# A nanobody against a pterin-4-alpha-carbinolamine dehydratase, mutation by mutation

The target is a putative pterin-4-alpha-carbinolamine dehydratase from Pseudomonadota, and the binder is a nanobody.

Target sequence: MSEDLASQTCTPCRGGVPPLTPDEAEALLPQAPGWDLVDGATRLERRFSFANFAEALAFVDRVGQLAEEQGHHPEISFGWGHATVSWRTKKIKGLHRNDFIMAVRSGELVG

Starting nanobody: QVQLQESGGGLVQAGGSLRLSCKASGITLSKYLTTWYRQAPGKERELVALIGTFGLTYTVDSVKGRFTISRDNVQNTVYLEMNNLKPEDTAVYYCNAEDPLTNENYWGQGTQVTVSS

Predicted starting complex, target first:
């Protein structure tokens, strides 16, 4: 099965779809290096480090534009030299394949 | 064809004010990370101020409280308001617009700011 998440785009998530099980999320996690499964495998989280505030702000802006393009949005906190990005699908109260797609793609915006 | 055109530079006495403009054609600046850089003779180009696509701004400590970056989406122009200018602000000021998703970026030709004591 081809699972190249970096080349995929988000699809609408219908309500009533069950979230990924912990086993399913763990199977996808190797494609998202640097990301952690947290809150009982209901969220993906990664902390990024930067040299200063300008770099962190620019990164957050890039992630935001990706989120707008794909119609799926993160929670972000950031400050001088850091940003923490969190993905989940609120409608299903857990993780969807979209969250992994966004984790992989947002991680590629570090640059 | 994408173009960024800086304007508003010139000679000003210390303590004076200037407003630089970066007008774009061929792109919509509200979709680009826009940064003012400056380069003084013999120095490396340095970031001065940044405005993100969502409107968040940052200015470096050396000009904080004196310089303000802003964007006018109707005019497709990013501004740098420079107050209380000092001789050390003397430099060529450049506008850069970067696509946040592709990293393609564009530079203007620069505008000279000279602050006399």
């Amino acid at each position: 099965m081809s699972e190249d998440l970096a080349s995929q785009t988000c699809t609408p998530c219908r309500g009533g779809v069950p979230p990924l099980t912990p086993d399913e999320a763990e199977a996808l996690l190797p494609q998202a290096p640097g990301w952690d499964l947290v809150d009982g495998a209901t969220r993906l989280e990664r902390r990024f480090s930067f040299a200063n505030f300008a770099e962190a702000l620019a990164f957050v802006d890039r992630v935001g534009q990706l989120a707008e393009e794909q119609g799926h949005h993160p929670e972000i906190s950031f400050g001088w030299g850091h940003a923490t990005v969190s993905w989940r699908t609120k409608k299903i109260k857990g993780l969807h394949r979209n969250d992994f797609i966004m984790a992989v793609r947002s991680g590629e915006l570090v640059g | 064809q994408v173009q960024l055109q800086e304007s508003g530079g010139g000679l000003v006495q210390a303590g004076g004010s200037l407003r630089l403009s970066c007008k774009a054609s061929g792109i919509t600046l509200s979709k680009y990370l826009t940064t003012w850089y400056r380069q003084a003779p013999g120095k490396e180009r340095e970031l001065v101020a940044l405005i993100g696509t969502f409107g968040l701004t940052y200015t470096v400590d050396s000009v904080k409280g004196r310089f303000t970056i802003s964007r006018d989406n109707v005019q497709n122009t990013v501004y740098l308001e420079m107050n209380n200018l000092k001789p050390e602000d003397t430099a060529v000021y450049y506008c850069n617009a970067e696509d946040p998703l592709t990293n393609e970026n564009y530079w203007g030709q620069g505008t000279q700011v000279t602050v006399s004591s």

Every structure and every binding effect described here was computed, not measured in a laboratory. Residues are numbered sequentially along each chain as shown.

## CDR2 and CDR3 around Q65

The first mutant was T53S + L101F. In the starting design, the binder's T53, in CDR2, made a backbone hydrogen bond to the target's D61, and its side chain hydrogen-bonded to D61 and Q65 while packing against both. L101, in CDR3, rested on the target's Q65, L66 and E69. One mutation trimmed a methyl group from a polar side chain; the other replaced a branched aliphatic residue with a larger aromatic ring. Together they were predicted to be strongly damaging, so the starting design remained the parent. The model did not settle on a reliable placement for the mutant, which leaves its new contacts unknown. The swap at L101 may have added more bulk than the site could take, but the pair cannot say which mutation did the harm.

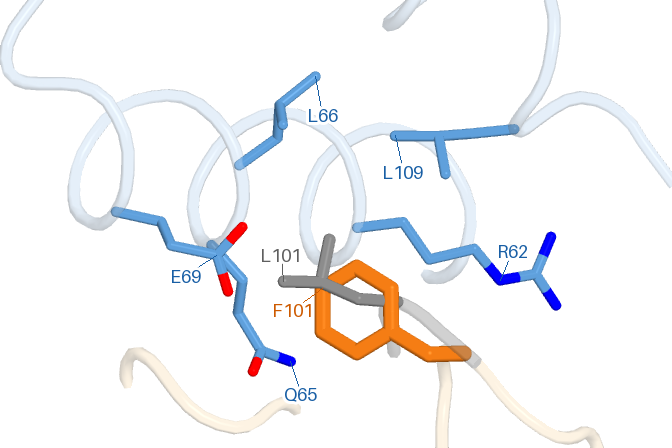
Close-up of L101F, with the binder's old side chain in gray, the new one in orange and the target's R62, Q65, L66, E69 and L109 in blue. Here and below, any dashes link polar atoms that lie close in one sampled model; the text counts only contacts that most of the models share.

Next came P100D, a single mutation in CDR3. P100 packed against the target's R62 and Q65, giving the loop a compact, nonpolar contact beside a positive charge. Aspartate would bring a negative charge to the same place. Predicted affinity fell sharply, and P100 was kept. No dependable interface emerged for D100, so whether it ever reached R62 is unknown. An acid near an arginine looks attractive on paper; the likelier problem is the loss of proline's nonpolar surface.

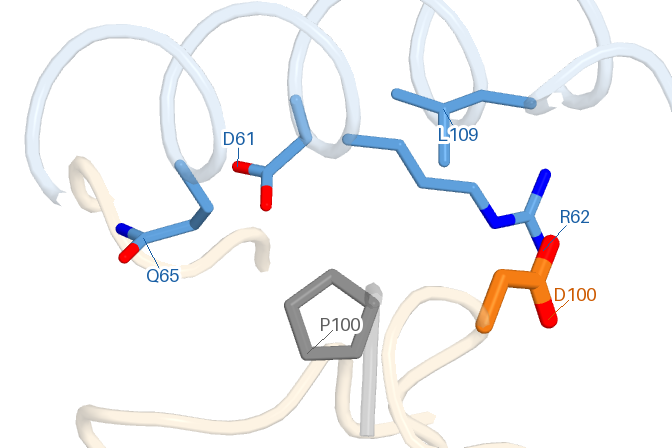
Close-up of P100D, with the mutant laid onto the parent's pose near the target's D61, R62, Q65 and L109.

## CDR2 along D61

F54Y added one hydroxyl group to an aromatic ring. The binder's F54 packed against the target's D61, G64, Q65 and E68, and its backbone hydrogen-bonded to D61. Although tyrosine keeps the ring, the mutation was predicted to be highly damaging, and the parent stayed unchanged. The mutant's binding arrangement was too uncertain to read contacts from. A plausible reason is that the extra polar group was poorly accommodated where the plain ring had packed, though the prediction does not show this directly.

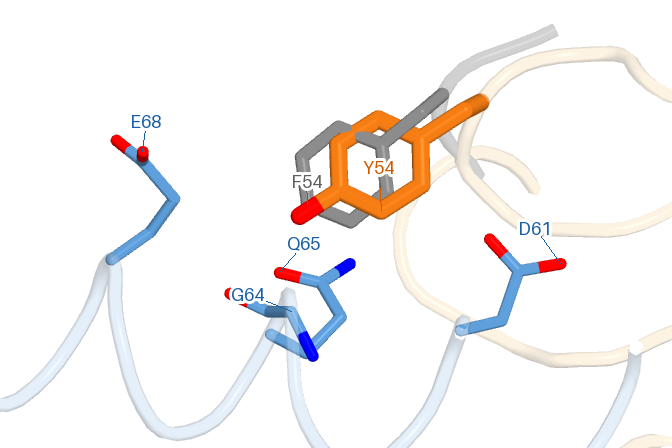
Close-up of F54Y beside the target's D61, G64, Q65 and E68.

T53N then tested the CDR2 threonine by itself. The parent still had T53 bonded to the target's D61 through its backbone and to D61 and Q65 through its side chain. Asparagine is also polar and can also form hydrogen bonds, but it is larger and carries an amide in place of threonine's hydroxyl and methyl. Predicted affinity dropped by a large margin, and T53 was retained. With no trustworthy pose for N53, the fate of those bonds cannot be followed. The result suggests that polarity alone is not enough here, and that threonine's particular size and mix of groups matter.

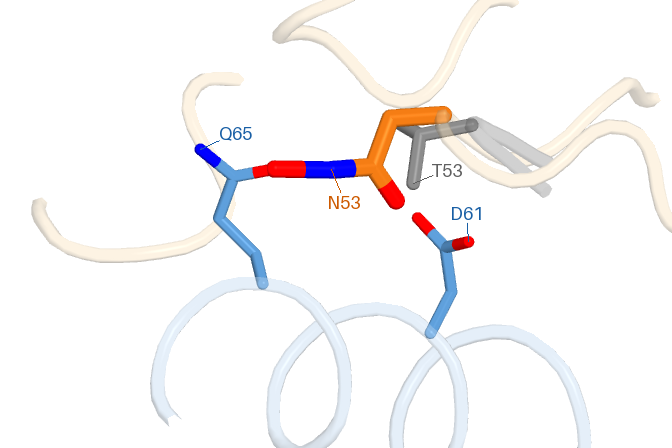
Close-up of T53N beside the target's D61 and Q65.

G52L moved one position back from T53. The binder's G52 had only a marginal contact with the target's D61, so leucine offered a chance to add nonpolar surface. Instead, the mutation was predicted to be severely damaging, and the glycine was kept. The model gave no firm answer about where L52 would sit. Going from no side chain to a bulky one may have crowded this part of CDR2, and a nonpolar group has little to offer the charged D61.

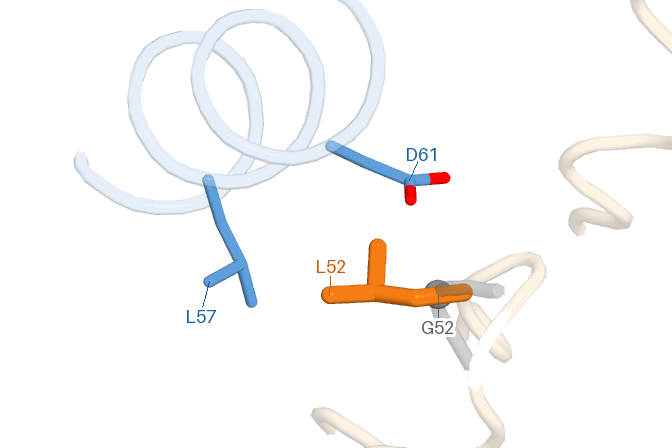
Close-up of G52L near the target's L57 and D61.

## CDR2 near L57, and a charge at R62

L56F placed an aromatic ring at a CDR2 position where the parent's leucine packed against the target's L57. Both side chains are nonpolar, but phenylalanine is larger and more rigid. The mutant was predicted to bind less well, a plain loss, and L56 stayed. This time the interface could be read: F56 still packed against L57. The listed contact therefore does not explain the decline; a less comfortable fit for the ring is possible but unproven.

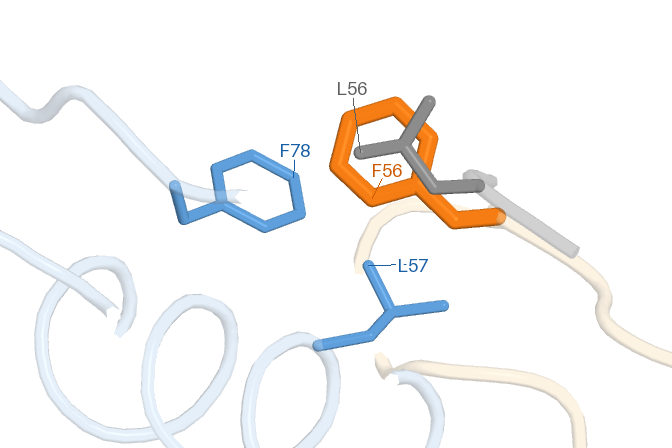
Close-up of L56F beside the target's L57 and F78.

The following mutant, G52L + E98K, revisited the CDR2 glycine and added a charge reversal in CDR3. The binder's G52 grazed the target's D61, while E98 formed a salt bridge with the target's R62. The combination was predicted to be greatly damaging, and neither mutation was carried forward. Its contacts could not be established. Lysine would put a positive charge near the positive R62, which should be unfavorable, but G52L had already been predicted to be just as clearly harmful alone, so the share due to E98K remains unknown.

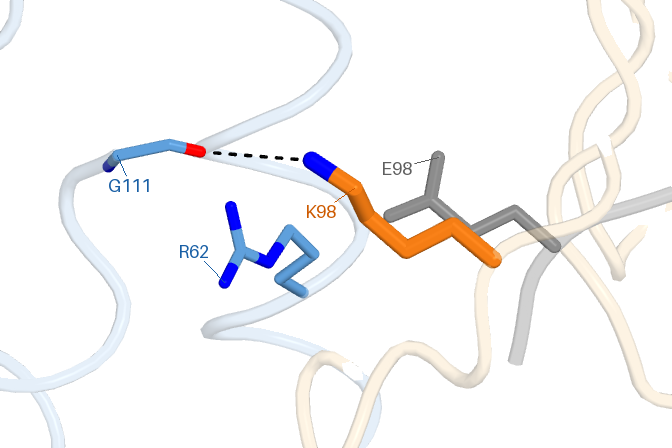
Close-up of E98K near the target's R62 and G111.

L50I + L56M made two conservative changes in CDR2. The binder's L50 sat at the edge of contact with the target's A54 and L57, and L56 packed against L57. Isoleucine keeps the size of leucine but branches differently; methionine is nonpolar, unbranched and flexible. Predicted affinity increased, and both mutations were carried into the new parent. M56 kept its packing against L57 and added F78, while I50 made only slight contact with A54 and A58. Elsewhere, the binder's L47, a framework residue, now packed against A54, and L101 gained L109. Methionine's flexibility may have helped it reach F78, but the two mutations were never separated.

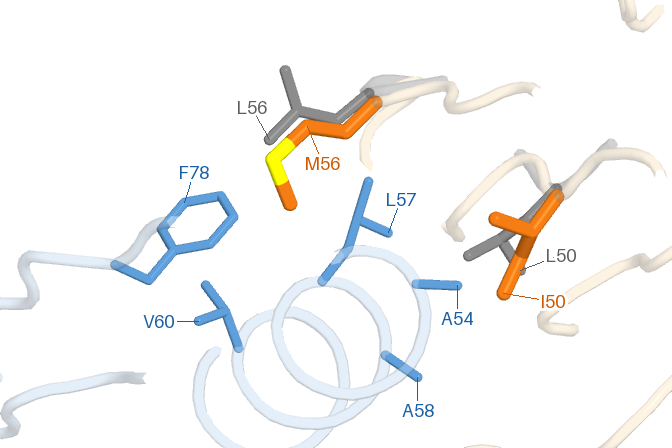
Close-up of L50I and L56M near the target's A54, L57, A58, V60 and F78.

## CDR2 and CDR3 tested together

T53D + L101F returned to two familiar positions in the new parent. The binder's T53 still held D61 and Q65 through hydrogen bonds and packing, and L101 now packed against the target's Q65, L66 and L109. The mutant was predicted to be profoundly damaging, leaving the parent in place. Again, no single arrangement at the interface could be trusted. Aspartate would bring a negative charge towards the negative D61, a likely source of repulsion, but L101F changed at the same time and the blame cannot be divided.

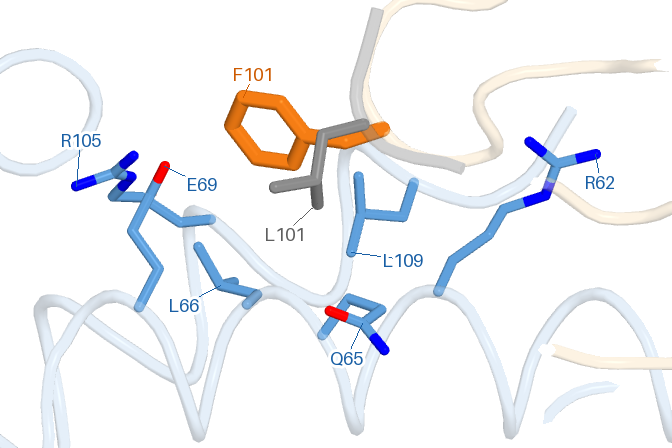
Close-up of L101F, with the mutant laid onto the parent's pose near the target's R62, Q65, L66, E69, R105 and L109.

Y58L + L101K altered both ends of the nonpolar contact surface. In CDR2, the binder's Y58 packed against the target's F53 and A54; in CDR3, L101 covered Q65, L66 and L109. The first mutation removed an aromatic ring, and the second exchanged a nonpolar side chain for a charged one. Predicted affinity decreased heavily, so Y58 and L101 both remained. What the new residues touched could not be determined. A lysine is a poor chemical match for L66 and L109, although losing the tyrosine ring could have contributed as much.

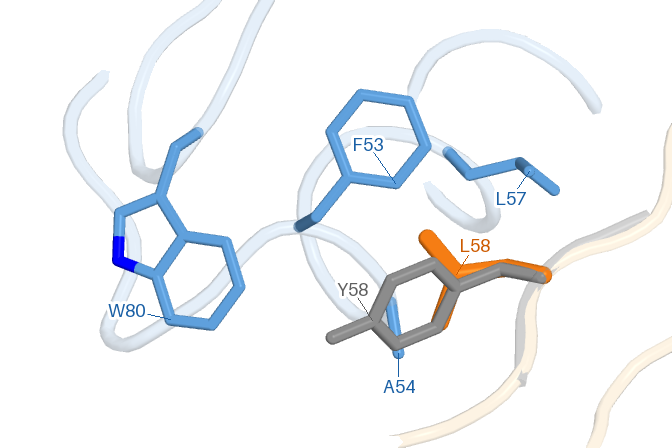
Close-up of Y58L, with the mutant laid onto the parent's pose near the target's F53, A54, L57 and W80.

P100S was a single mutation at the CDR3 proline. In this parent, P100 packed against the target's R62 and Q65 and also made a backbone hydrogen bond to R62. Serine is small but polar, and lacks proline's ring. The mutation was predicted to be very damaging, and P100 was kept. Here the consequences were visible: S100 still packed against R62 but lost both Q65 and the backbone hydrogen bond. The binder's L33 no longer packed against R62, T53 lost its hydrogen bond to Q65, and F54 lost its backbone hydrogen bond to D61. I50 did gain packing against A54. As with P100D, a polar side chain probably could not replace proline's nonpolar contact.

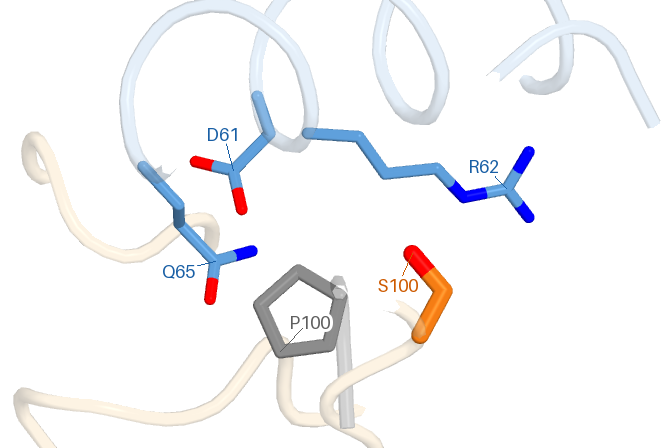
Close-up of P100S beside the target's D61, R62 and Q65.

Y58Q + L101Y changed the same pair of positions in another way. The parent's Y58 packed against the target's F53 and A54, and L101 against Q65, L66 and L109. Glutamine removed the ring at one site, while tyrosine introduced one at the other. This mutant was also predicted to be badly damaging, and the parent held. Its interface was left unresolved. Glutamine is a weak nonpolar partner for F53, which may be part of the reason, but the effect of L101Y cannot be subtracted.

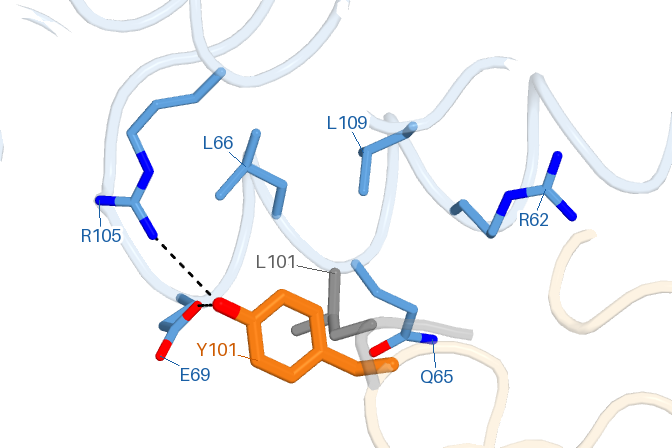
Close-up of L101Y near the target's R62, Q65, L66, E69, R105 and L109.

## The end of CDR3, near R62 and L109

N103R put a long, positively charged side chain at a CDR3 position that had made no steady contact with the target. The nearby target surface includes the positive R62, so both attraction and repulsion were conceivable. The mutation was predicted to be advantageous, and R103 entered the parent. Its side chain hydrogen-bonded to the backbone of the target's L109 and G111 and packed against R62, despite the like charges sitting close together. L101 gained E69 but lost L109, and L33 lost its packing against R62. The new hydrogen bonds probably outweighed the repulsion.

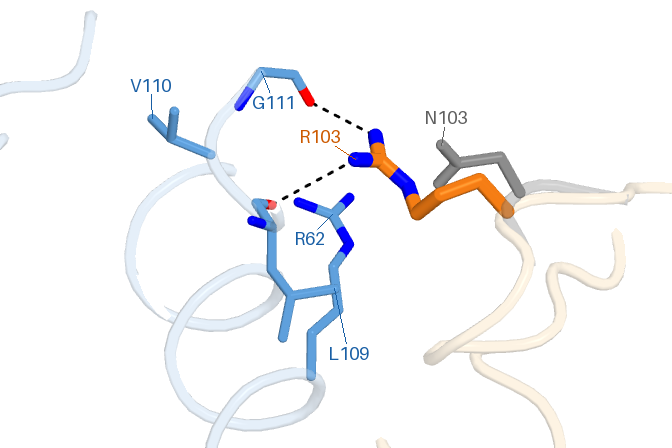
Close-up of N103R near the target's R62, L109, V110 and G111.

L33I + R103L followed. The binder's L33, in CDR1, packed against the target's A58 and D61, and R103 had the contacts just described. One mutation kept a similar nonpolar side chain; the other gave up a charge and its hydrogen bonds. Predicted affinity increased again, and I33 and L103 became part of the parent. I33 touched the same two residues as before. L103 packed against R62 and L109, while L101 lost its contact with E69. Removing the like charge beside R62 and adding nonpolar contact with L109 may explain the gain, though L33I could also have contributed.

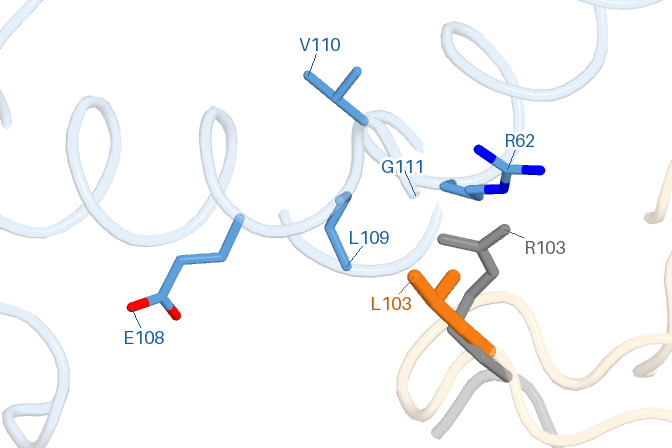
Close-up of R103L near the target's R62, E108, L109, V110 and G111.

I33L + L101F restored the earlier CDR1 leucine and again placed phenylalanine in CDR3. The binder's I33 packed against the target's A58 and D61, and L101 against Q65 and L66. The mutant was predicted to be extremely damaging, so the parent was unchanged. The model could not commit to a set of contacts. Since L33 had served in every earlier parent, the bulkier F101 is the stronger suspect, but L33 was not tested alone beside L103.

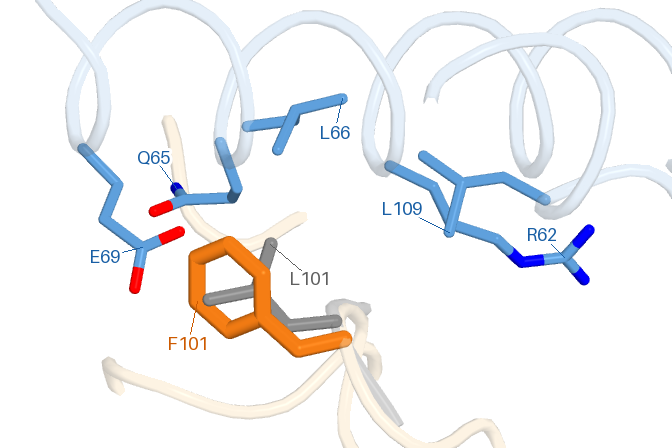
Close-up of L101F near the target's R62, Q65, L66, E69 and L109.

T53N + L101Q exchanged two side chains that met at the target's Q65. T53 kept its hydrogen bonds to D61 and Q65, and L101 packed against Q65 and L66. The result was another large predicted loss, and neither mutation was adopted. No convincing interface was available for comparison. T53N had already been predicted to be harmful alone in an earlier parent, so it may account for much of the effect; glutamine's polarity also suits L66 poorly.

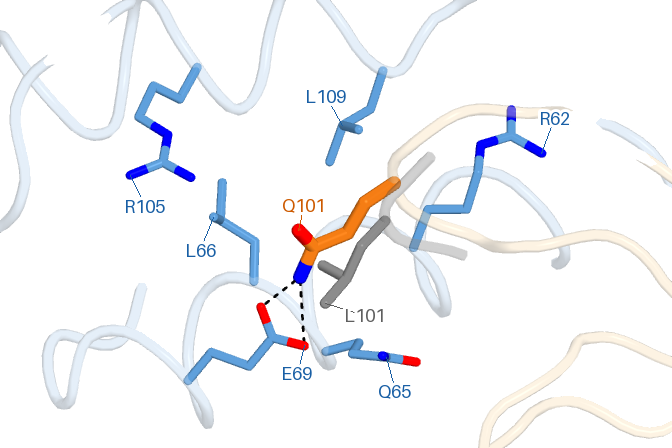
Close-up of L101Q near the target's R62, Q65, L66, E69, R105 and L109.

The best design overall is therefore the parent that carries L33I, L50I, L56M and N103L relative to the start. Its predicted affinity is far better than that of the starting nanobody.

Final nanobody: QVQLQESGGGLVQAGGSLRLSCKASGITLSKYITTWYRQAPGKERELVAIIGTFGMTYTVDSVKGRFTISRDNVQNTVYLEMNNLKPEDTAVYYCNAEDPLTLENYWGQGTQVTVSS

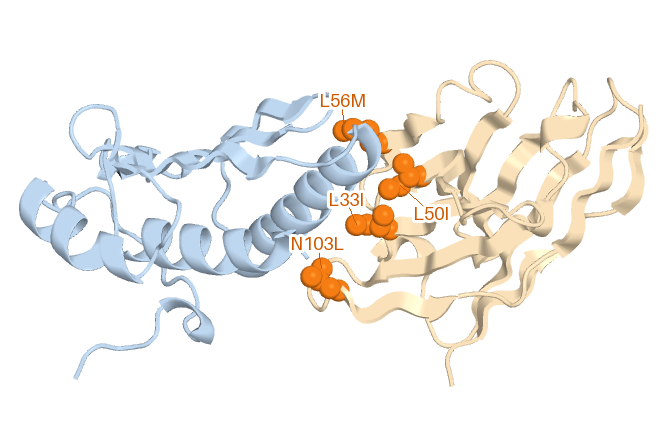
The whole final complex, with the target in pale blue, the binder in pale orange and the side chains that differ from the start as orange spheres.

## What this target wants from a binder

The predictions favor a CDR2 that keeps T53 and F54 against the target's D61 and Q65. T53 needs to be small and polar with threonine's own shape: asparagine failed alone, and serine and aspartate failed in combinations. F54 should stay a plain aromatic ring, since even an added hydroxyl was predicted to be costly. G52 should stay small.

Around the target's L57 and F78, a flexible nonpolar side chain such as M56 is favored over phenylalanine, although methionine's benefit was seen only together with L50I. Y58 is best kept against F53 and A54; both replacements failed, but always alongside a change at L101.

In CDR3, P100 is the clearest requirement: acidic and small polar replacements each failed alone. L101 should probably remain a leucine against Q65 and L66, because aromatic, charged and polar substitutes all appeared in failed mutants, though never by themselves. E98 is worth keeping for its salt bridge with R62, while the cost of reversing its charge remains unisolated.

Position 103 can be improved by reaching R62 and L109. Arginine helped alone, and leucine did better still in company with L33I, so nonpolar contact there looks preferable to a second positive charge. At position 33, leucine and isoleucine both fit against A58 and D61, and the predictions do not separate them cleanly.